# A minibinder against DNA polymerase III subunit chi

The surface covered by this binder, on DNA polymerase III subunit chi from Rhodobacterales, consisted of loops and short stretches of helix. It offered an aromatic patch, prolines and a cluster of amide side chains.

Target sequence: MGNAYFYHLTRRPMEETLIMLLCKAQDVGWRVAIRSEDHNLLSRLDEYLWKINDFLPHGLAGGQNDANQPILLTLHKISNYAKCLMSVDGTVVDPEEVKYLERVCILFDGEDPDQLRMARNQWRSLKDAAVPSQYWSDQSGSWEKRAEA

Starting binder, 94 residues: MSKKELIKKLTEEISKELIKAVGEYEELSEEDLNQLDWIAETFARAYKSSKDKEELLKKMEKFIKYHVNGIDKDYLIGVLENLAEKLEEEEKEN

The two are predicted to dock like this:
């Protein structure tokens, strides 16, 4: 049974938190899928992740090497066998899918009403499905757990 | 020449060297060729983002350990070490 971690972003860009999580996953050898319904966002992340100091090999889904990607940027399908899924704009993750994963990270912009609404609805949906969930906020300047279910 | 064009040219050169070296060791399928091209791009990007040969090779060893399959990892690392040394020598001559 996978655990869901909600990251309520209020003080820093989503990319900063994403890099932190990707580095942690890479340190333990996990593969990651990064999901968004916004293809333009995924394309910008693809280029951005090559420019940072950290070495995070990755690829956009739809290439000939999807099955081998350590980090796959995808609109939906986890074709790199990742057990860690990161939703970067509040994109909804099916509670049934979480059962086949080790970790789901749901990053959402607290200043975006649509992302906030989608995250709150998803929190309820995962709780109703008995998915272990944690809710974190950076409002204080560091990540603090605000709720657990 | 843009950074993207430089990466693309370096990737093509590295891919040719990998295909030659690994092809002497084992028969290459289309999937193997795609994987070697992917490894070449990863190496080219690691080369451009690393301060020296030691940092480059640490990145590539970790990448190969966790993500590369179906190719003899020790042999592949040896080929990449030779390529890294060749690239380092070319930089010193400039």
């Amino acid at each position: 049974m996978g655990n869901a971690y909600f990251y309520h972003l209020t003080r820093r860009p989503m990319e900063e938190t994403l890099i932190m999580l990707l580095c942690k996953a890479q340190d333990v050898g996990w593969r990651v899928a990064i999901r968004s319904e916004d293809h333009n966002l995924l394309s910008r992340l693809d280029e951005y992740l090559w420019k940072i100091n950290d070495f995070l090999p990755h690829g956009l889904a739809g290439g000939q090497n999807d099955a081998n990607q350590p980090i796959l940027l995808t609109l939906h399908k986890i074709s790199n066998y990742a057990k860690c899924l990161m939703s970067v704009d509040g994109t909804v993750v099916d509670p049934e899918e979480v059962k086949y994963l080790e970790r789901v990270c749901i990053l959402f912009d607290g200043e975006d009403p649509d992302q906030l609404r989608m995250a709150r609805n998803q929190w309820r949906s995962l709780k109703d499905a008995a998915v272990p969930s944690q809710y974190w906020s950076d409002q204080s300047g560091s990540w603090e757990k605000r709720a657990e279910a | 020449m843009s950074k993207k064009e430089l990466i693309k040219k370096l990737t093509e050169e590295i891919s040719k060297e990998l295909i030659k070296a690994v092809g002497e060791y084992e028969e290459l399928s289309e999937e193997d060729l795609n994987q070697l091209d992917w490894i070449a791009e990863t190496f080219a990007r690691a080369y451009k983002s690393s301060k020296d040969k030691e940092e480059l090779l640490k990145k590539m060893e970790k990448f190969i350990k966790y993500h590369v399959n179906g190719i003899d990892k020790d042999y592949l690392i040896g080929v990449l070490e030779n390529l890294a040394e060749k690239l380092e020598e070319e930089e010193k001559e400039n």

All structures and effects described here came from computational prediction, not measurement.

Initially, the binder's helix 2 set Asn34 against target Gln64 and Asn65, and Trp38 against target Asn65, Asn68, Gln69 and Pro70. Binder Thr42, Arg45 and Ala46 met target Pro57, Trp50 and Phe55, respectively. From helix 3, binder Lys59, Lys62, Phe63 and His67 rested on target Phe55, Gln26, Pro57 and Pro70, in that order. Each candidate was made from, and compared with, the best design so far, called the template.

## The central face and its rim

My read on Y66F was a probable loss in predicted affinity. Binder Tyr66, on helix 3, had no consistent contact with the target, yet removing its hydroxyl left the complex without a reliable placement. The contacts did not explain why.

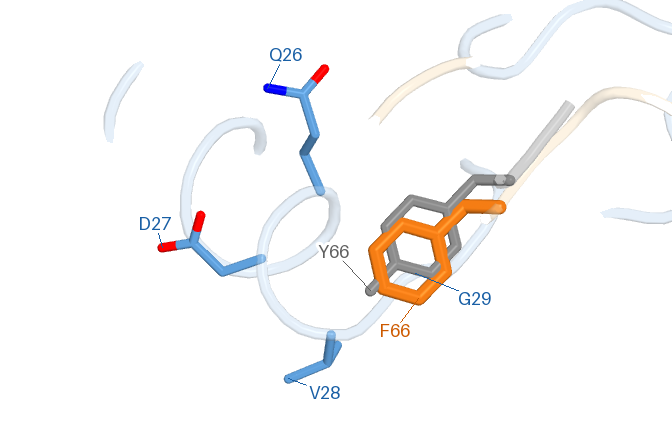
Y66F with target Gln26, Asp27, Val28 and Gly29; close-ups show the old side chain in gray, the new in orange and target residues in blue. The close-ups each come from a single predicted structure, whose polar contacts are dashed; the text follows the consensus of the predictions, so the two can differ.

The candidate with T42K and S49F was predicted to bind more weakly than the template. On helix 2, binder Thr42 had rested against target Pro57, while Ser49 had no steady partner. The new complex was too uncertain to read. A long cation or a bulky ring may have crowded this face, but neither was tested alone.

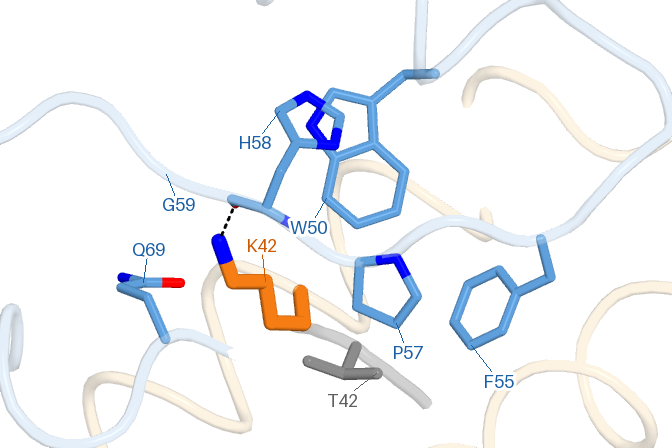
T42K among target residues including Trp50, Phe55 and Pro57.

The modelled interaction of the R45Y and N69E variant lost strength against the template. Binder Arg45 had lain against target Trp50, and binder loop residue Asn69 had grazed target Arg31. No dependable arrangement emerged. Arginine's flat, charged tip suits an indole ring, so losing that pairing was one possible cause.

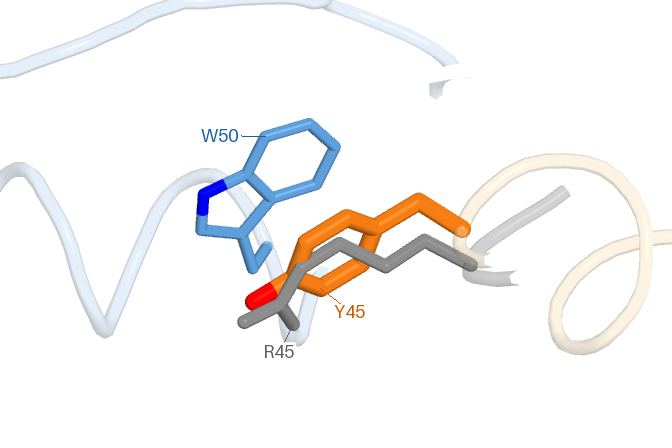
R45Y beside target Trp50.

## Helix 2 at the amide cluster

For N34E, the prediction was probably no real difference in affinity. Binder Asn34 had contacted target Gln64 and made a backbone hydrogen bond with Asn65, whereas glutamate only brushed Asn65. The binder shifted: its Asp37 and Glu41 hydrogen-bonded to target Asn65, and its Arg45 formed a salt bridge with target Asp46. Binder Trp38 and Ala46, however, lost their packing on target Gln69 and Phe55, respectively. Gains and losses apparently cancelled, and the template stayed.

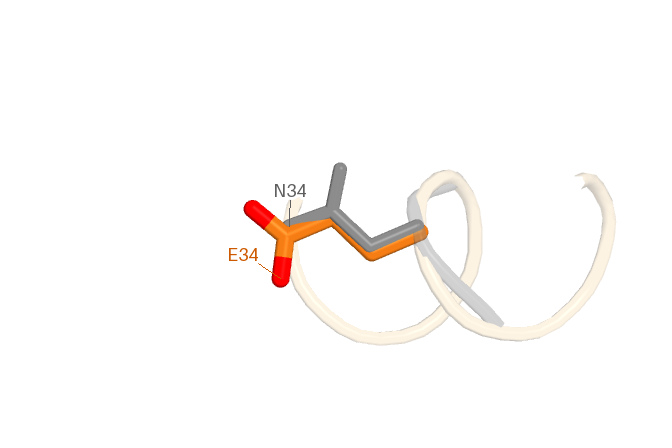
N34E, with the old binder laid onto the new pose and no target residue near enough to draw.

On evaluation, N34S was predicted to bind more strongly than the template. Serine lightly touched target Asn65 and Asn68, and the binder again shifted, gaining the same hydrogen bonds and salt bridge. Binder Trp38 again lost its packing on target Gln69, but the loss at binder Ala46 was not repeated. A small, neutral side chain may have allowed the shift at less cost than glutamate. This candidate became the template.

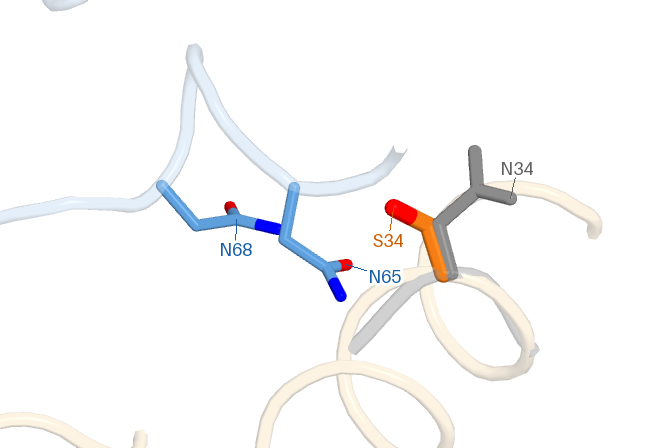
N34S near target Asn65 and Asn68, with the old binder laid onto the new pose.

## Around the aromatic patch

With D37T, T42D, R45K and F63W, the computed interaction lost much of its strength, and the binder's position became uncertain. In the template, Asp37 had hydrogen-bonded to target Asn65, Thr42 had skimmed target Trp50 and Phe55, Arg45 had engaged target Asp46 and Trp50, and Phe63 had covered target Pro57. Lysine kept arginine's charge without its flat tip, aspartate brought charge toward aromatic rings, and tryptophan added bulk. Any of these could have contributed.

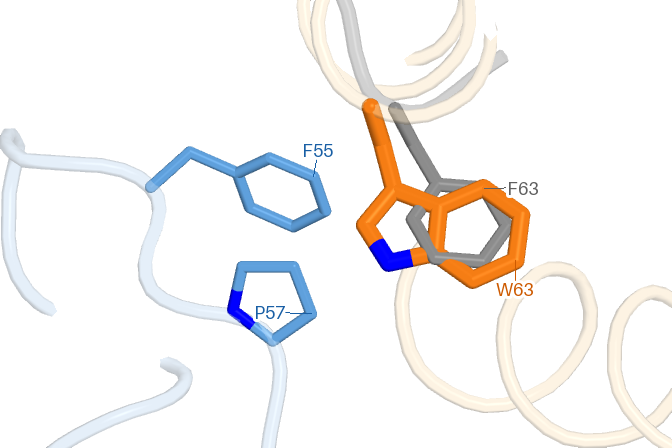
F63W with target Phe55 and Pro57, the variant laid onto the earlier pose.

I read D37F, R45Y, K59E and F63W as a probable large loss in predicted affinity. No trustworthy complex resulted. Phenylalanine could not supply binder Asp37's hydrogen bond, tyrosine could not replace Arg45's salt bridge, and glutamate reversed the charge beside target Phe55. Tryptophan at binder position 63 was shared with the previous candidate, but its own effect remained unresolved.

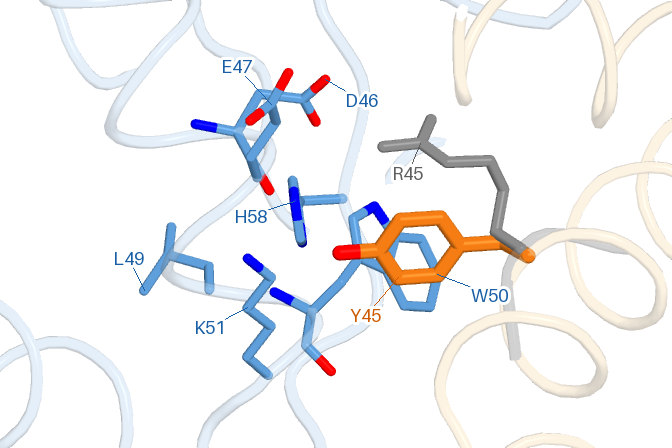
R45Y near target residues including Asp46 and Trp50, the variant laid onto the earlier pose.

The candidate combining S49A and K59R was expected to bind more strongly than the template. Binder Ser49 had by now been packing on target Trp50 and hydrogen-bonding to its backbone; alanine kept only the packing. Binder Arg59 preserved lysine's contact with target Phe55 and added a hydrogen bond to the backbone of target Ile52. Arginine's reach and hydrogen-bond donors plausibly suited this loop, although the mutations were not separated. Both were carried forward.

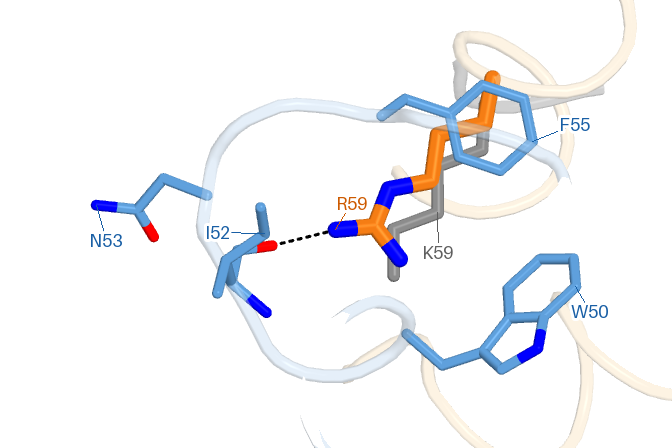
K59R with target Trp50, Ile52, Asn53 and Phe55.

The interaction made by the D37Y and F63L variant gained predicted strength over the template. Tyrosine gave up binder Asp37's hydrogen bonds to target Gln64 and Asn65, leaving only glancing contact. Binder Leu63 met both target Phe55 and Pro57, where phenylalanine had met only Pro57. Meanwhile, binder Arg59's hydrogen bond moved from the backbone of target Ile52 to that of Asn53. The branched leucine may have fitted this hydrophobic spot better, but the gain belonged to the pair, and both entered the template.

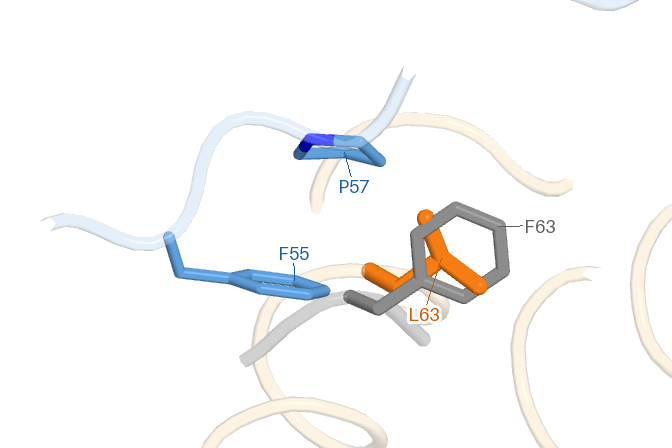
F63L beside target Phe55 and Pro57.

## Helix 2 and its surroundings

My reading of E17I with K51D was a likely loss in computed affinity. Neither binder position, in helix 1 and a loop respectively, held a target contact before or after. Elsewhere, binder Ser34 gained a backbone hydrogen bond with target Asn68, and binder Thr42 settled on target Phe55 and Pro57. Against that, binder Arg45 lost its salt bridge to target Asp46, and binder Ala49 its packing on target Trp50. These indirect losses may have outweighed the gains.

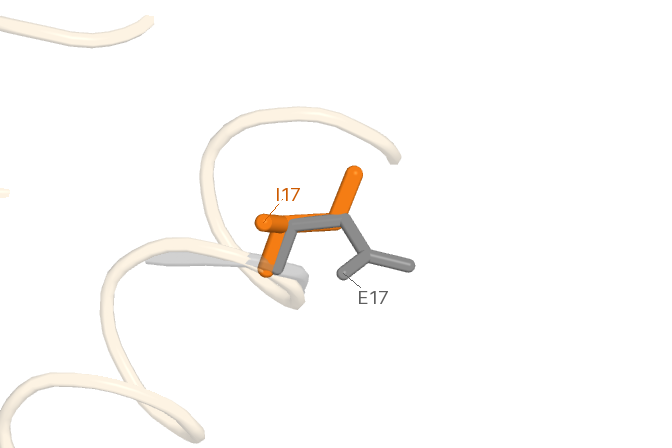
E17I, with the old binder laid onto the new pose and no target residue within drawing range.

Evaluated together, E41K and R59F gave a binder predicted to bind far more weakly than the template. It could not be placed with confidence. Binder Glu41 had hydrogen-bonded to target Asn65, and lysine replaced that acceptor with a positively charged donor. Phenylalanine at binder position 59 might still have packed against target Phe55, but could not donate arginine's hydrogen bond to the target Asn53 backbone.

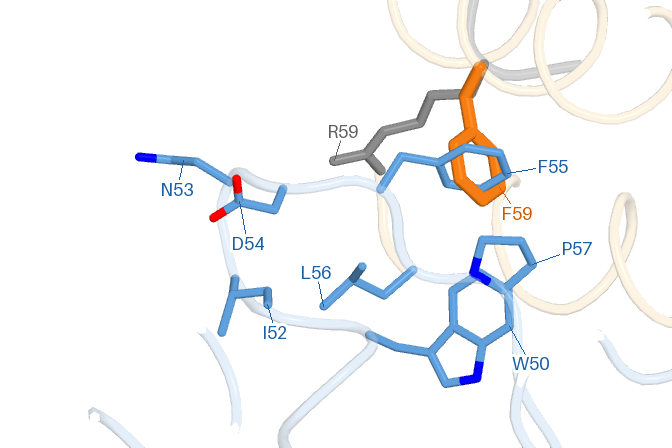
R59F near target residues including Ile52, Asn53 and Phe55, the variant laid onto the earlier pose.

The modelled interaction of the E41R and A46E variant weakened greatly against the template, also without a reliable arrangement. Binder Glu41, the partner of target Asn65, again became a cation, while binder Ala46, which had just reached target Trp50, became larger and charged. The repeated loss cast suspicion on positive charge at position 41, though that change never came alone.

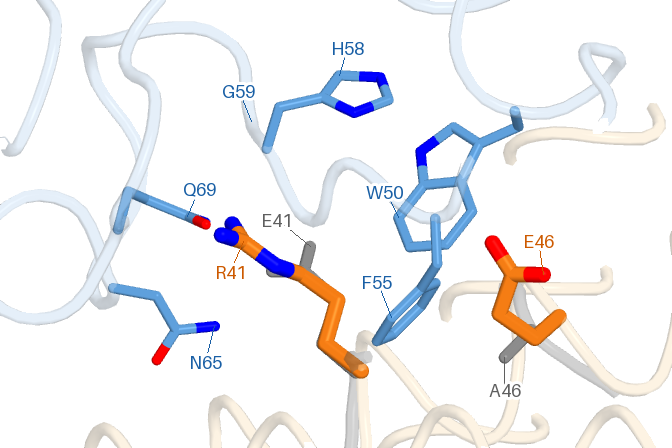
E41R and A46E with target residues including Trp50, Phe55 and Asn65, the variant laid onto the earlier pose.

For Q35L, Y37E, A46G and H67Y, my read was a probable large drop in predicted affinity. Binder Leu35 brushed target Asn65 as well as Asn68, which glutamine had grazed, while binder positions 37 and 46 lost their faint contacts. Binder Tyr67 kept histidine's packing on target Pro70 and added target Arg31. The binder shifted, bringing its Thr42 onto target Phe55 and Pro57, but its Ala49 no longer packed on target Trp50 and its Arg59 lost the bond to target Asn53. Those losses, or glycine's tendency to loosen a helix, could have been responsible.

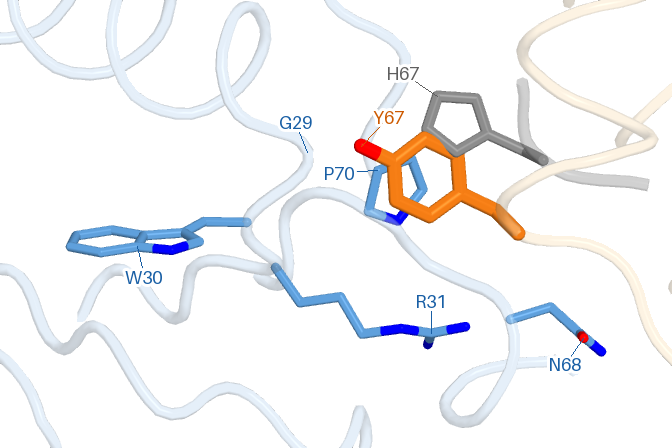
H67Y among target residues including Arg31, Asn68 and Pro70.

## The interface edge and the supporting scaffold

The candidate with Y37N, A44V, I71L and N82A was computed to bind more strongly than the template. Binder Asn37 only grazed target Asn65, where tyrosine had grazed Gln64 too. The other binder positions, in helix 2, a loop and helix 4, had no consistent target partner before or after. Binder Ser34 gained a backbone hydrogen bond with target Asn68, perhaps through a subtle settling of helix 2. No single mutation could be credited, and all were kept.

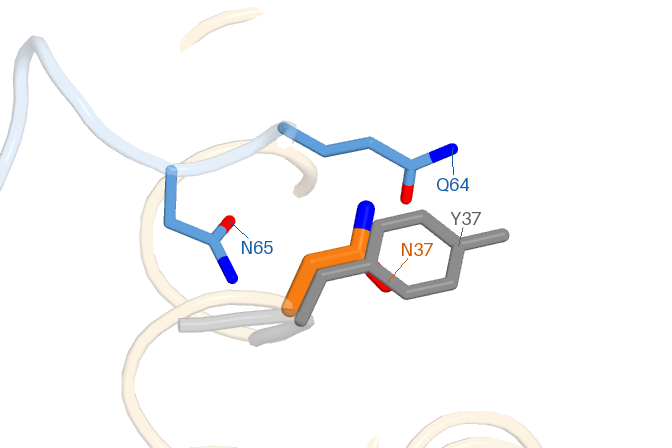
Y37N beside target Gln64 and Asn65.

The interaction made by the V22M and L33V variant roughly kept the template's predicted strength. These binder positions, in helices 1 and 2, did not engage the target in either form. The hydrophobic exchanges seemed tolerated, but were not adopted.

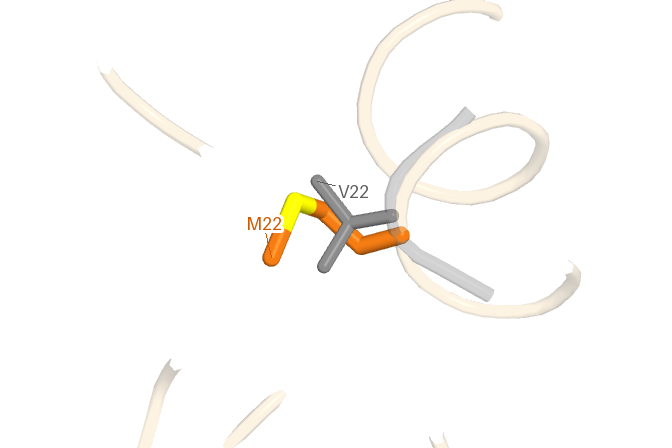
V22M, with no target residue close enough to draw.

I read N69K as probably making no real difference to predicted affinity. Neither asparagine nor lysine in this binder loop held a steady target contact, so the added charge apparently found no partner. The template was unchanged.

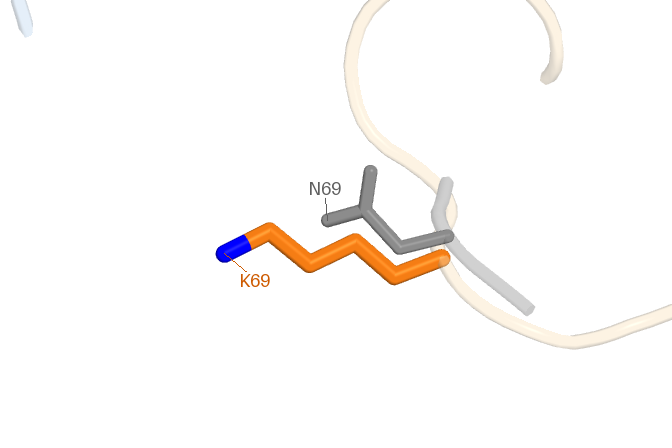
N69K, with no target residue near enough to be shown.

## The whole interface

The best design carried N34S, D37N, A44V, S49A, K59R, F63L, I71L and N82A relative to the start. Its predicted binding was far better than the starting binder's, and its interface was modelled with confidence.

Final sequence: MSKKELIKKLTEEISKELIKAVGEYEELSEEDLSQLNWIAETFVRAYKASKDKEELLKRMEKLIKYHVNGLDKDYLIGVLEALAEKLEEEEKEN

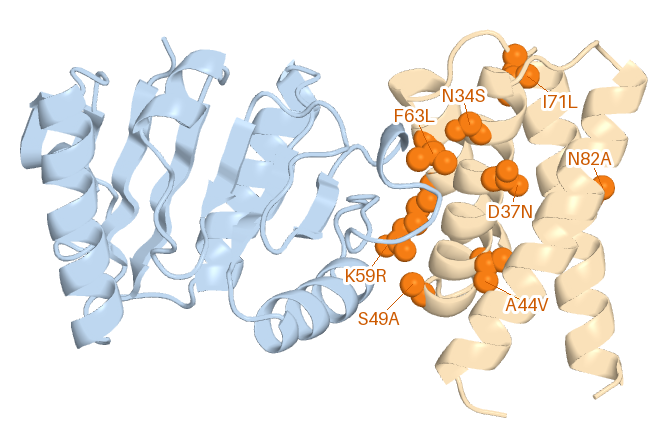
The final complex, with the target in pale blue, the binder in pale orange and side chains that differ from the start as orange spheres.

At the amide cluster, the predictions favored a small polar residue at binder position 34, where serine hydrogen-bonded to target Asn68, and an acceptor at 41, where glutamate met target Asn65. Binder Trp38, never varied, packed on target Asn65, Asn68 and Pro70 and hydrogen-bonded to Asn65 and Gln69. Binder His67 also rested on target Pro70.

At the aromatic patch, the favored binder had Arg45 to pair with target Asp46 and lie against Trp50, with a small Ala49 on that same tryptophan. Its long, cationic Arg59 lay on target Phe55, and its medium-sized, hydrophobic Leu63 covered target Phe55 and Pro57.

The predictions disfavored removing binder Tyr66's hydroxyl. On evidence from combined mutations only, they also argued against replacing binder Arg45, and against positive charge at 41, charge at 42, glutamate or glycine at 46, phenylalanine at 49, glutamate or phenylalanine at 59, and tryptophan at 63.